A glutamate at the end of a helix, its charge set beside a run of small hydrophobic side chains, is the most distinctive residue of the site considered here. It belongs to the target, an Asp23 family protein from Pseudonocardia, and the binder is an antibody Fv. Structures and outcomes alike are computed, so each verdict on binding rests on a predicted interface rather than a measurement.

The target sequence is: MARVIFGDAAVARIAAAVAAEVPGVESLRPDLSQALLGLVGAEPVRGATAAVREGRAEVVLTVVTTLGHNPRDLCVAVQRAVAERLRRETGLVATVTVTVADILL

The starting design is: VH: QVQLQQPGAELVRPGASVKLSCKASGYTFTDYAMNWFKQRPDQGLEWIGRIHIEYEVAHYNQKFKDKAILTVDRSSSTAYMQLSSLTSEDSAVYYCTRIPVGRRSYFPFDYWGQGTSVTVSS VL: DVVMTQTPLSLPVSLGDQASISCRSSQTTSKYGGKYVLHWYLQKPGQSPKLLIYKVSNLASGVPDRFSGSGSGTDFTLKISRVEAEDLGVYFCSQRYGAPFTFGGGTKLEIK

In silico complex, binder last:
Amino acid sequence: MARVIFGDAAVARIAAAVAAEVPGVESLRPDLSQALLGLVGAEPVRGATAAVREGRAEVVLTVVTTLGHNPRDLCVAVQRAVAERLRRETGLVATVTVTVADILL
Amino acid sequence: QVQLQQPGAELVRPGASVKLSCKASGYTFTDYAMNWFKQRPDQGLEWIGRIHIEYEVAHYNQKFKDKAILTVDRSSSTAYMQLSSLTSEDSAVYYCTRIPVGRRSYFPFDYWGQGTSVTVSS
Amino acid sequence: DVVMTQTPLSLPVSLGDQASISCRSSQTTSKYGGKYVLHWYLQKPGQSPKLLIYKVSNLASGVPDRFSGSGSGTDFTLKISRVEAEDLGVYFCSQRYGAPFTFGGGTKLEIK
């Protein structure tokens, strides 16, 4: 039985899709490091990066929310949703860092 | 002018596969997720799954995980659902419908395709 | 999964009657981000579902004011003050709290 191996980009895509579905997340926003990936021809995932090694994933997400949402509660909700989905779908144990880049009115 | 175009009908044999299309127009395709529903007479609407268009990541109802595969072609603004190993229980109308991603993910399904009637004849 | 239970399953009426359709959810929808995620759709024969009422009580664009929605917690109601022929069809409530997204079983509004 062939085992599916999840690379950095695949994990980042899953994480971004899950985060984008959490209520209160308006969008994901690339940071400066992702803009640099685009300049060197890499295919960045908007608002998400991941580093996968030996059963673990380090995931960084950059989100935008709106006024009326508690940013701390939002980040916890995103962290939990992403970690749970990655464990279920990939078997990876994820450390998820969520940054709120902007709060829109 | 939002439109989701689906073929009207598909006639298929048991055991075969079918790939249903849903062509979107009139909005920014990548700002949405495409959802698919099954409706049989007297059974209401069952959610099959959704695909996040920008990231091309699907999320399935567990009931349909071995039945349906969701894909997109972003260049043609078309979402697809492939149904496999068809039986008479798969005879139904299948709808595509969109929702925005992000904070408006709690929004209702505002636009629906006209539905594709799939008939699996023995 | 959030189960949506509609009553009645069939509602025969005469034109001009008042109609009332009930929807109960297995979980409360009132505290999610401070917003209700309960919506109503109408499906006429041979057509796709069409949004009727969103967030419990807000009429969708083009929906006449003879339609109204109310409710809170787990119990929600759609009312039609005077049924017209164009109102006939199957009414569904739905929740958008989380996957799997679920609809009620439907209420068929039909002529006696």
């Amino acid at each position: 039985m062939a085992r599916v191996i999840f690379g950095d980009a695949a994990v980042a895509r899953i994480a971004a899709a899950v985060a984008a579905e959490v209520p209160g997340v308006e969008s994901l926003r690339p940071d400066l490091s992702q803009a640099l990936l685009g300049l060197v021809g890499a295919e960045p995932v908007r608002g998400a990066t991941a580093a996968v090694r030996e059963g673990r994933a380090e995931v960084v997400l950059t989100v935008v929310t709106t006024l009326g949402h508690n940013p701390r509660d939002l980040c916890v909700a995103v962290q939990r949703a992403v970690a749970e989905r990655l464990r279920r779908e990939t078997g990876l144990v994820a450390t998820v860092t969520v940054t709120v880049a902007d709060i829109l009115l | 002018q939002v439109q989701l175009q689906q073929p009207g009908a598909e006639l298929v044999r048991p055991g075969a596969s079918v790939k249903l299309s849903c062509k979107a127009s009139g909005y920014t395709f990548t700002d949405y997720a495409m959802n698919w529903f099954k409706q049989r007479p007297d059974q209401g609407l069952e959610w099959i799954g959704r695909i996040h268009i920008e990231y091309e990541v699907a999320h399935y109802n567990q009931k349909f995980k071995d039945k349906a595969i969701l894909t997109v072609d972003r260049s043609s603004s078309t979402a697809y659902m492939q149904l496999s190993s068809l039986t008479s229980e798969d005879s139904a109308v299948y709808y595509c419908t969109r929702i925005p991603v992000g904070r408006r993910s709690y929004f209702p399904f505002d636009y629906w395709g006209q539905g594709t009637s799939v008939t699996v004849s023995s | 999964d959030v189960v949506m239970t509609q009553t009645p399953l069939s509602l025969p009426v005469s034109l001009g009657d008042q109609a009332s359709i009930s929807c109960r959810s297995s979980q409360t929808t009132s505290k999610y981000g401070g917003k209700y995620v309960l919506h109503w759709y109408l499906q006429k024969p041979g057509q796709s579902p069409k949004l009727l009422i969103y967030k419990v009580s807000n009429l969708a664009s083009g929906v006449p004011d003879r339609f109204s929605g109310s409710g809170s917690g787990t119990d929600f109601t759609l009312k039609i003050s005077r049924v017209e022929a164009e109102d006939l069809g199957v009414y569904f409530c739905s929740q958008r709290y989380g996957a799997p997204f679920t609809f009620g079983g439907g209420t068929k509004l039909e002529i006696k």

The prefixes H: and L: mark the binder's heavy and light chains, and target residues carry no prefix. Numbering runs sequentially along each chain and follows no antibody scheme. Each candidate is made from, and compared with, the best design so far, called the incumbent.

In the starting model, CDR-H2 lies against the helix. H:Arg50 forms a salt bridge with the glutamate, Glu21, while H:His52 rests on Ala17 and H:Val57 meets Arg13, Ile14 and Ala17. H:Tyr55 covers Ala16, Ala17 and Val45 and hydrogen-bonds to the backbone of Arg46, whose side chain pairs with H:Glu54. The backbone of H:Ala58 hydrogen-bonds to Arg85. In CDR-H3, H:Gly102 shares a backbone hydrogen bond with Ala20, and H:Arg103 pairs with Glu26. From CDR-L1, L:Tyr32 leans on Pro23.

The first candidate changes H: arginine 104 to glycine, and the predicted outcome for binding is an improvement. The arginine, in CDR-H3, has no stable partner, whereas the glycine grazes Val25 and Glu26. Elsewhere, H:His52 gains packing and a hydrogen bond with Glu21. Shedding a long, unengaged side chain may let the loop settle closer to the target. This candidate becomes the incumbent.

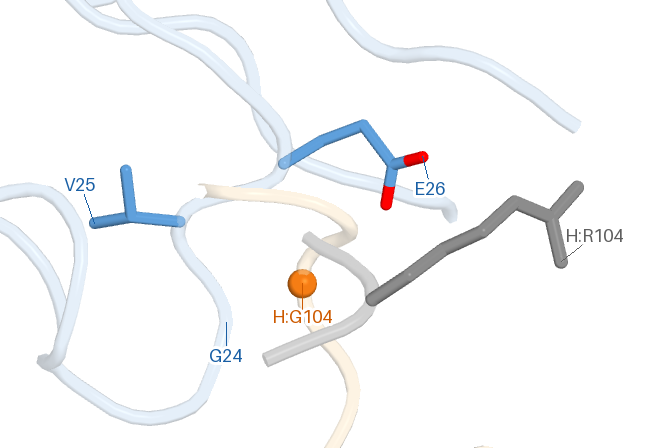
Overlay of H: arginine 104 to glycine near Gly24, Val25 and Glu26, with the old side chain gray, the new residue orange and target residues blue. In every panel, a dashed line is a polar contact in that particular model; the text counts only contacts that most of the models share.

The H: glycine 102 to leucine candidate is compared with the incumbent, and its predicted binding is judged far worse. The glycine lies just within reach of Ala20, Val25, Glu26 and Ser27; with leucine, the binder cannot be placed reliably. The loop probably passes too close to the target here to admit a branched side chain.

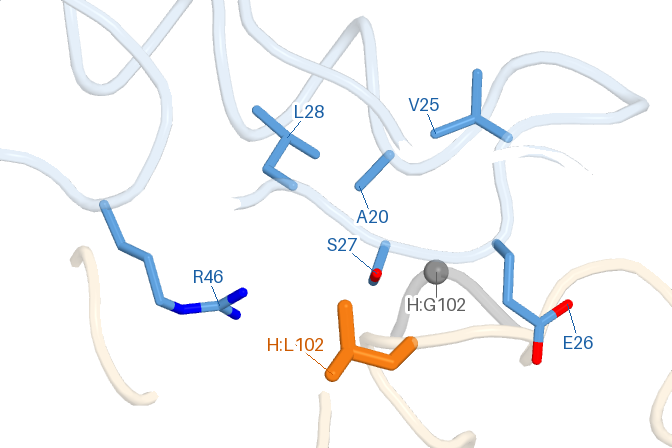
Overlay of H: glycine 102 to leucine near Ala20, Val25, Glu26 and Ser27.

The H: tyrosine 106 to alanine candidate shows essentially unchanged binding in the prediction. The CDR-H3 ring lies against Pro23, a contact alanine does not keep, while L:Tyr32 gains packing against His69. Either the ring contributes little or the new contact offsets its loss. The incumbent stays.

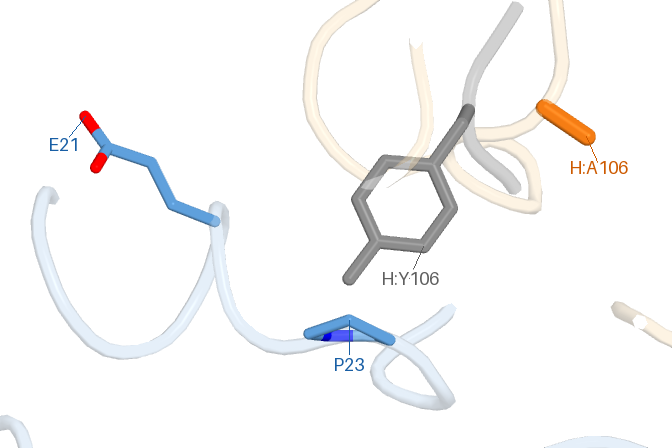
H: tyrosine 106 to alanine beside Glu21 and Pro23.

The model suggests that H: histidine 52 to asparagine, L: proline 100 to serine and L: phenylalanine 101 to tyrosine together leave affinity far lower than before. In the incumbent, the histidine touches Ala17 and hydrogen-bonds to Glu21, while neither CDR-L3 residue steadily engages the target. The candidate has no dependable binding geometry. Lost histidine contacts or a reshaped light-chain loop could be responsible, and this comparison cannot separate them.

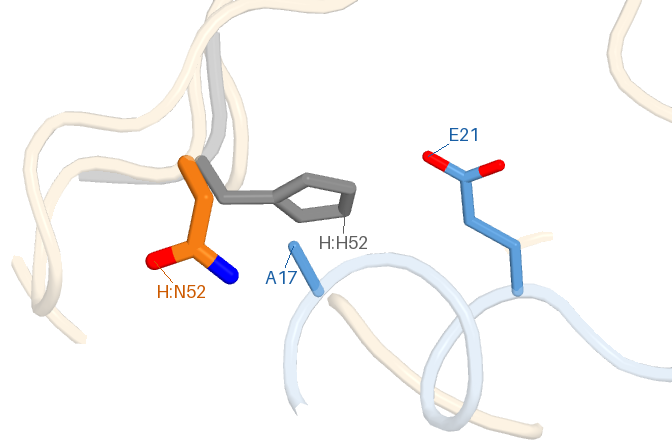
Overlay of H: histidine 52 to asparagine beside Ala17 and Glu21.

The next candidate changes H: tyrosine 55 to leucine, H: glycine 104 to arginine and H: tyrosine 106 to isoleucine, and the predicted outcome is a steep decline in binding. The edits replace the ring bonded to the Arg46 backbone, restore bulk beside Val25 and Glu26, and replace the ring on Pro23. No convincing complex results. Since the starting design docks with H:Arg104, and H:Tyr106 tolerates alanine, suspicion falls on the loss of H:Tyr55, although that edit is not isolated.

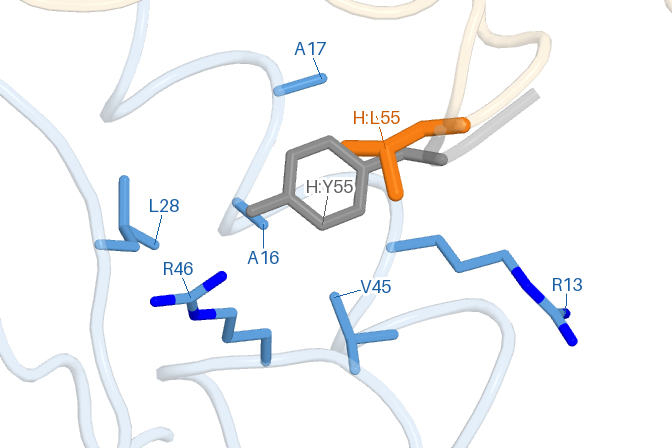
H: tyrosine 55 to leucine among Ala16, Ala17, Val45 and Arg46.

Against the incumbent, a candidate combining H: valine 101 to leucine, H: arginine 103 to tyrosine and H: glycine 104 to asparagine is judged far worse in modelled binding. Beforehand, the valine brushes Ala20, the arginine bonds backbone to backbone with Glu26, and the glycine skims Val25 and Glu26. Afterwards, the binder's placement is uncertain. Crowding and the loss of a positive charge near Glu26 are both plausible causes.

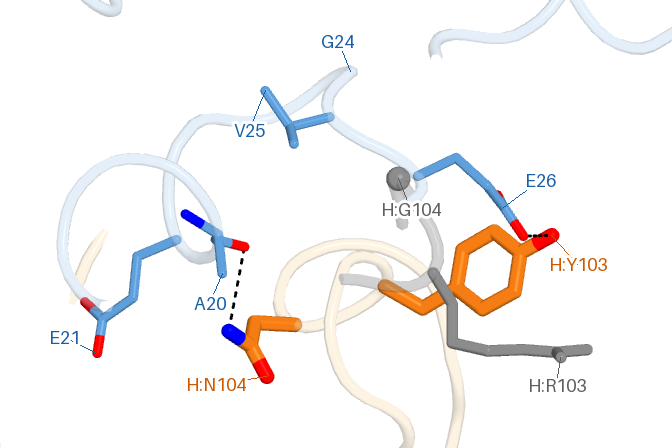
H: arginine 103 to tyrosine and H: glycine 104 to asparagine near Gly24, Val25 and Glu26.

The H: glycine 102 to glutamate candidate shows much poorer predicted binding. The glycine's light contacts with Ala20 and the stretch from Val25 to Ser27 give way to an unresolved interface. Repulsion from Glu26 may contribute, but uncharged leucine also fails, so limited room or a need for glycine's backbone flexibility is the simpler inference.

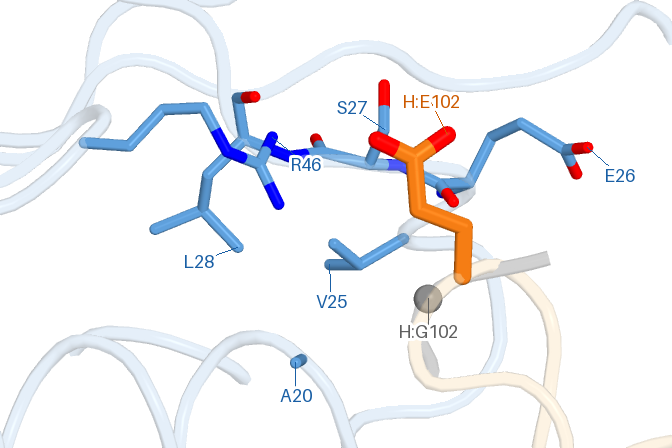
Overlay of H: glycine 102 to glutamate near Ala20, Val25, Glu26 and Ser27.

According to the model, H: tyrosine 55 to phenylalanine leaves affinity far lower than before. Phenylalanine retains the ring that covers Ala16, Ala17 and Val45 and lacks only the hydroxyl, yet the binder no longer docks with confidence. This points to the hydrogen bond with the Arg46 backbone as an anchor that hydrophobic contact alone cannot replace.

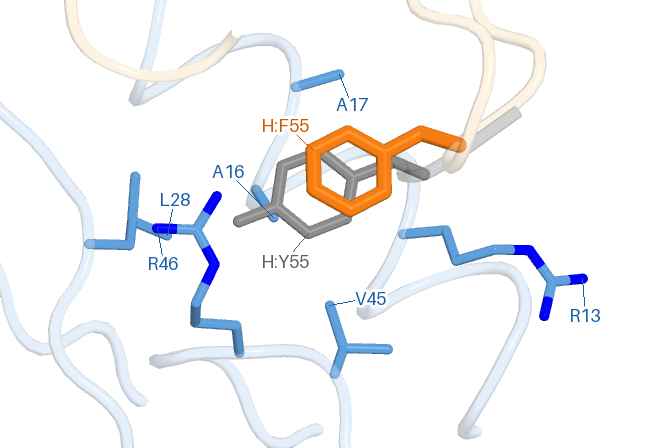
H: tyrosine 55 to phenylalanine among Ala16, Ala17, Val45 and Arg46.

Another edit changes H: tyrosine 55 to valine, and the computed outcome for binding is a large decline. No trustworthy complex emerges. Valine is short and branched, offers less surface to Ala16, Ala17 and Val45, and, like phenylalanine, has no hydroxyl for the Arg46 backbone, which is probably their shared defect.

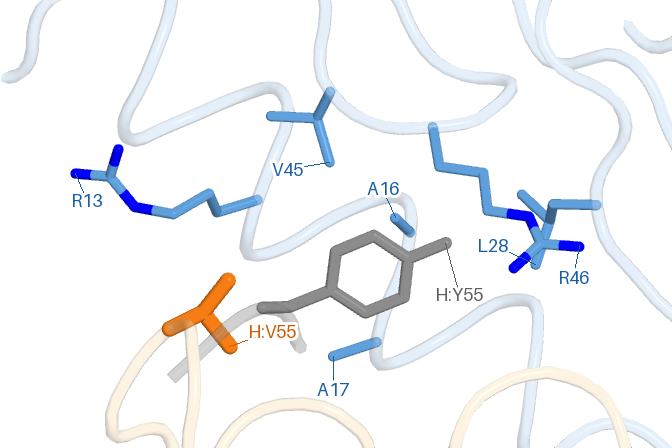
H: tyrosine 55 to valine among Ala16, Ala17, Val45 and Arg46.

A candidate carrying H: histidine 52 to asparagine, H: glycine 102 to asparagine and H: glycine 104 to proline is weighed against the incumbent, and its predicted binding is judged far worse. It alters a partner of Glu21 and both glycines that skirt Val25 and Glu26, and its own contacts cannot be assigned. Earlier results make the loss of H:Gly102 a likely cause, but proline also restricts the backbone, and the effects are confounded.

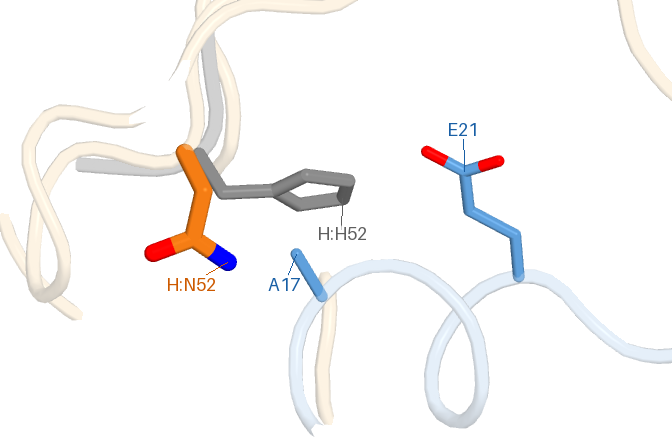
Overlay of H: histidine 52 to asparagine with Ala17 and Glu21.

The H: alanine 58 to tyrosine candidate shows much poorer binding in the model. The alanine, in CDR-H2, bonds to Arg85 through its backbone, which tyrosine could in principle also do, yet the candidate finds no reliable position on the target. The contacts do not explain this, though the large ring might distort the loop.

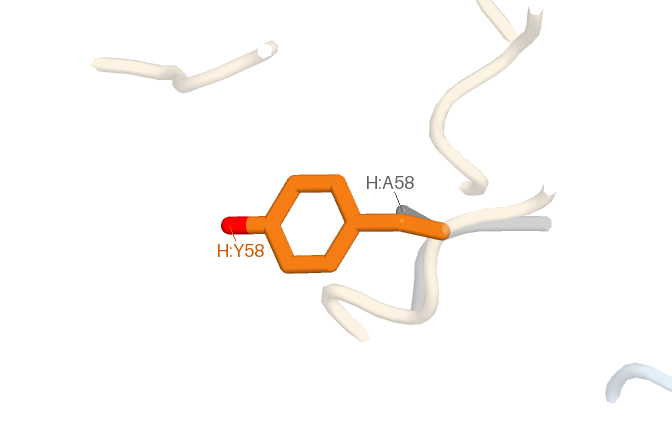
Close-up of H: alanine 58 to tyrosine.

The model suggests that H: tyrosine 106 to leucine leaves affinity about where it was. Leucine takes over the packing against Pro23, and H:Arg103 gains a backbone hydrogen bond with Val25. Together with the alanine result, this implies that the position does not need an aromatic ring. The edit is not carried forward.

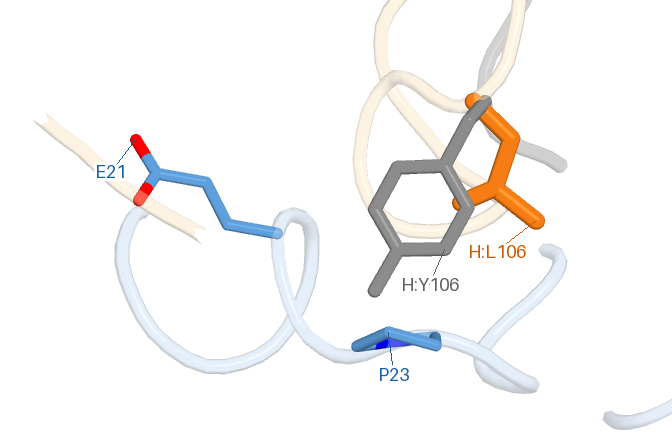
H: tyrosine 106 to leucine beside Glu21 and Pro23.

The following candidate changes H: histidine 59 to glutamate, and the predicted outcome for binding is an improvement. The histidine, in CDR-H2, hydrogen-bonds to Glu21; the glutamate instead makes slight contact with Arg85, and H:Tyr55 extends its packing to Arg13. An acidic side chain near the basic Arg85 plausibly more than repays the lost bond. The new incumbent carries H:Glu59 alongside H:Gly104.

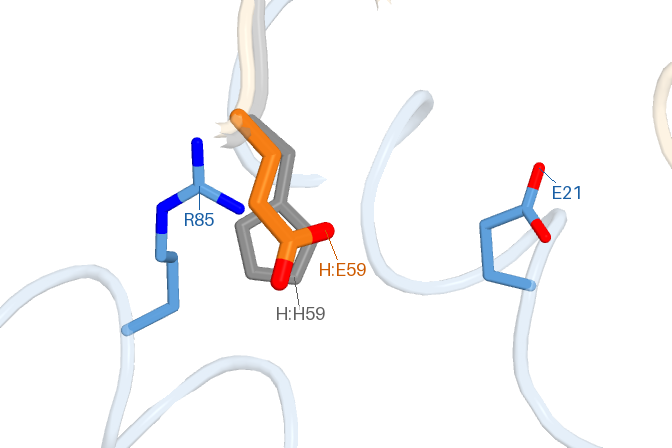
H: histidine 59 to glutamate with Glu21 and Arg85.

Set against that incumbent, a candidate with L: threonine 29 to valine, L: lysine 31 to leucine and L: alanine 99 to aspartate is judged better in predicted binding. None of these CDR-L1 and CDR-L3 positions holds a lasting target contact before or after. However, L:Tyr32 gains packing against Gly24 and a hydrogen bond to His69, and H:Ser105 replaces H:Tyr106 against Pro23. The benefit appears indirect, perhaps through loop positioning, and cannot be credited to any one edit. All three pass into the incumbent.

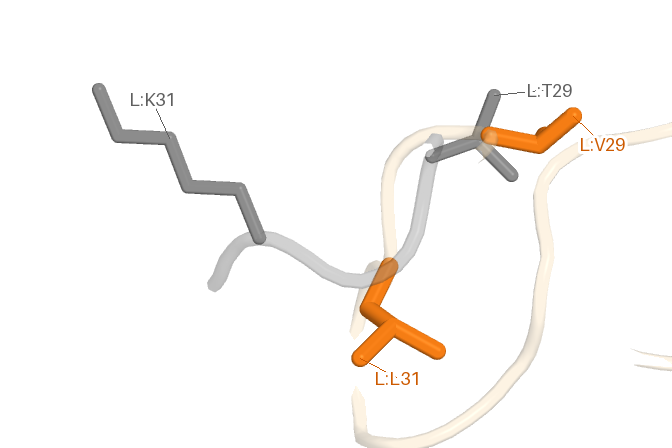
Close-up of L: threonine 29 to valine and L: lysine 31 to leucine.

The candidate with H: histidine 52 to asparagine alone shows roughly unchanged computed binding. Asparagine stays against Ala17 but gives up Glu21, while H:Ser105 leaves Pro23 and L:Tyr32 loses its Gly24 contact and His69 hydrogen bond. Why these losses cost so little is unclear. The tolerance hints that the earlier combinations containing this edit suffer from their other edits, although the background now differs. The incumbent keeps histidine.

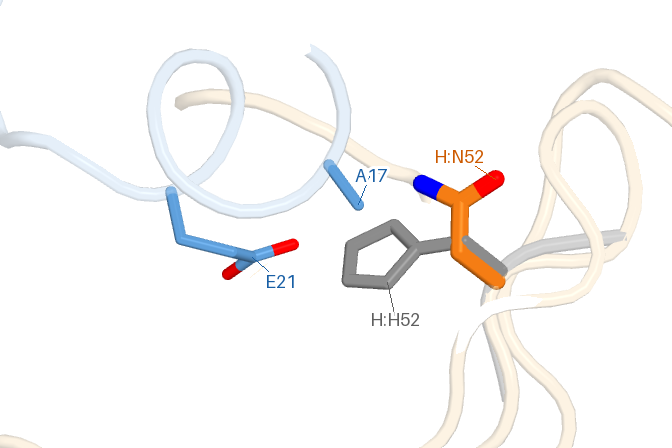
H: histidine 52 to asparagine beside Ala17 and Glu21.

In the model, L: lysine 35 to asparagine leaves affinity lower than before. Neither residue steadily touches the target, but nearby L:Tyr32 loses its packing against Pro23 and Gly24 and its hydrogen bond to His69. The lysine may therefore support the CDR-L1 conformation that presents the tyrosine, and it is retained.

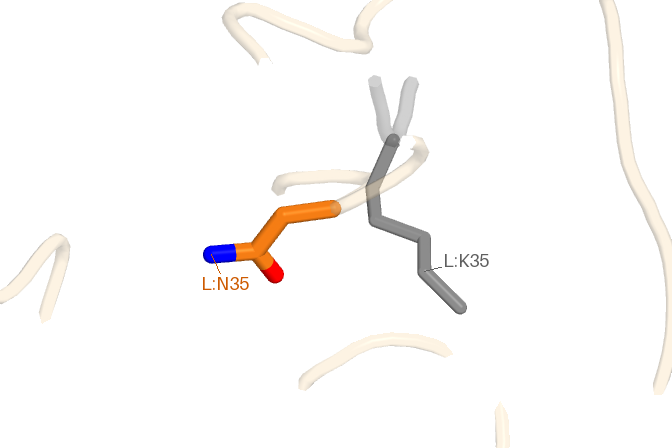
Close-up of L: lysine 35 to asparagine.

A further candidate changes H: tyrosine 55 to valine, L: tyrosine 32 to methionine and L: arginine 96 to serine, and the predicted outcome is a sharp decline in binding. In the incumbent, H:Tyr55 spans the helix and the Arg46 loop, L:Tyr32 engages Pro23, Gly24 and His69, and L:Arg96 of CDR-L3 forms a salt bridge with Glu21. Without them, no credible arrangement is found. The valine edit is severely damaging by itself in an earlier background, so the cost of the light-chain edits remains unknown.

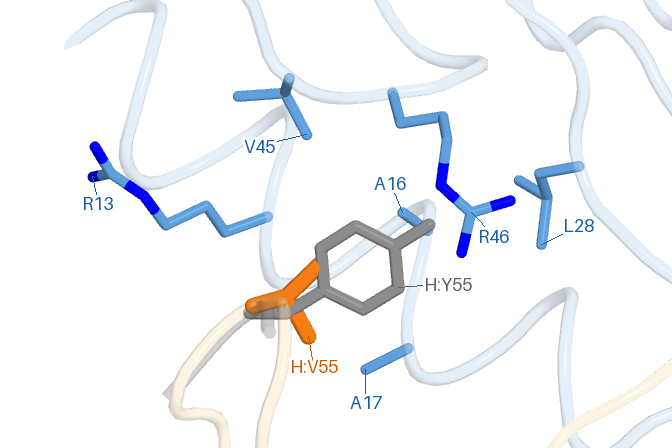
Overlay of H: tyrosine 55 to valine among Arg13, Ala16, Ala17, Val45 and Arg46.

The H: glycine 102 to asparagine candidate is compared with the incumbent, and its predicted binding is judged far worse. Where glycine grazes Ala20, Val25 and Glu26, asparagine presses against Ser27 and the binder shifts. H:Ser105 loses Pro23, and L:Tyr32 loses Pro23 and Gly24. As with leucine and glutamate, a side chain here seems incompatible with the loop's close fit.

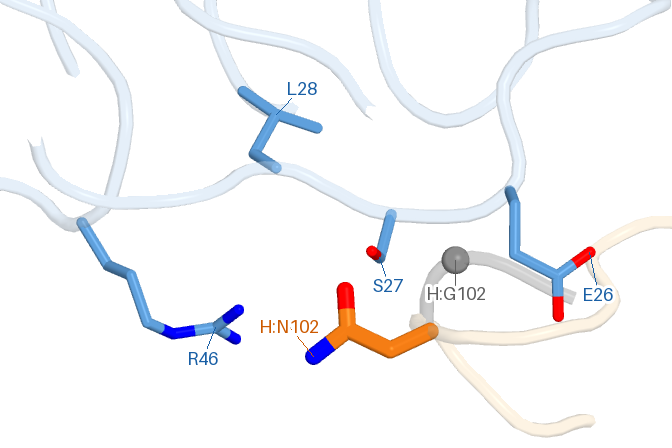
Overlay of H: glycine 102 to asparagine near Glu26, Ser27, Leu28 and Arg46.

The best design overall is thus the incumbent carrying H:Glu59, H:Gly104, L:Val29, L:Leu31 and L:Asp99. Its interface is modelled with confidence, and its predicted binding is far better than that of the starting design.

Its sequence is: VH: QVQLQQPGAELVRPGASVKLSCKASGYTFTDYAMNWFKQRPDQGLEWIGRIHIEYEVAEYNQKFKDKAILTVDRSSSTAYMQLSSLTSEDSAVYYCTRIPVGRGSYFPFDYWGQGTSVTVSS VL: DVVMTQTPLSLPVSLGDQASISCRSSQTVSLYGGKYVLHWYLQKPGQSPKLLIYKVSNLASGVPDRFSGSGSGTDFTLKISRVEAEDLGVYFCSQRYGDPFTFGGGTKLEIK

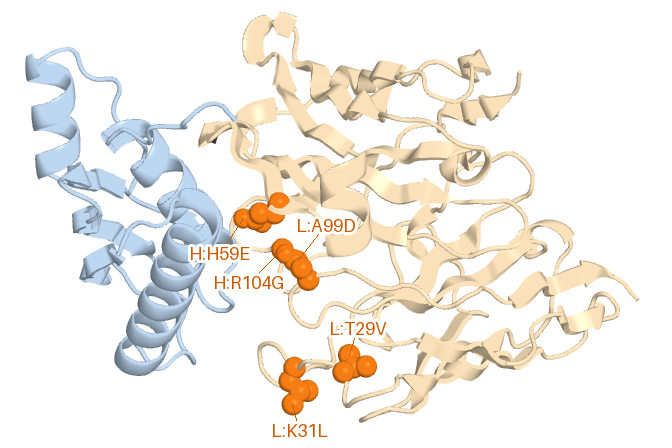
The whole final complex, with the target pale blue, the binder pale orange and side chains that differ from the start shown as orange spheres.

The predictions favor a binder that covers the helix around Ala16 and Ala17 with H:Tyr55, H:Val57 and H:His52. The tyrosine appears to need its hydroxyl for the Arg46 backbone, whereas the histidine can yield to asparagine. Around this patch, the favored design matches the target's charges: H:Arg50 and L:Arg96 form salt bridges with Glu21, H:Arg103 with Glu26, H:Glu54 with Arg46 and, in the final model, H:Glu59 with Arg85. Of these pairings, only the last is supported by a single edit.

Beside Val25 and Glu26, the predictions favor a slim CDR-H3, with glycine at H:102 and H:104, while H:106 accepts tyrosine, leucine or alanine. At Pro23, Gly24 and His69 they favor the ring and hydroxyl of L:Tyr32, apparently supported by L:Lys35, with H:Ser105 alongside. The edits to avoid are those that put a side chain at H:102, remove the tyrosine at H:55, place a bulky ring at H:58, or disturb the light-chain residues that seem to hold L:Tyr32 against the target.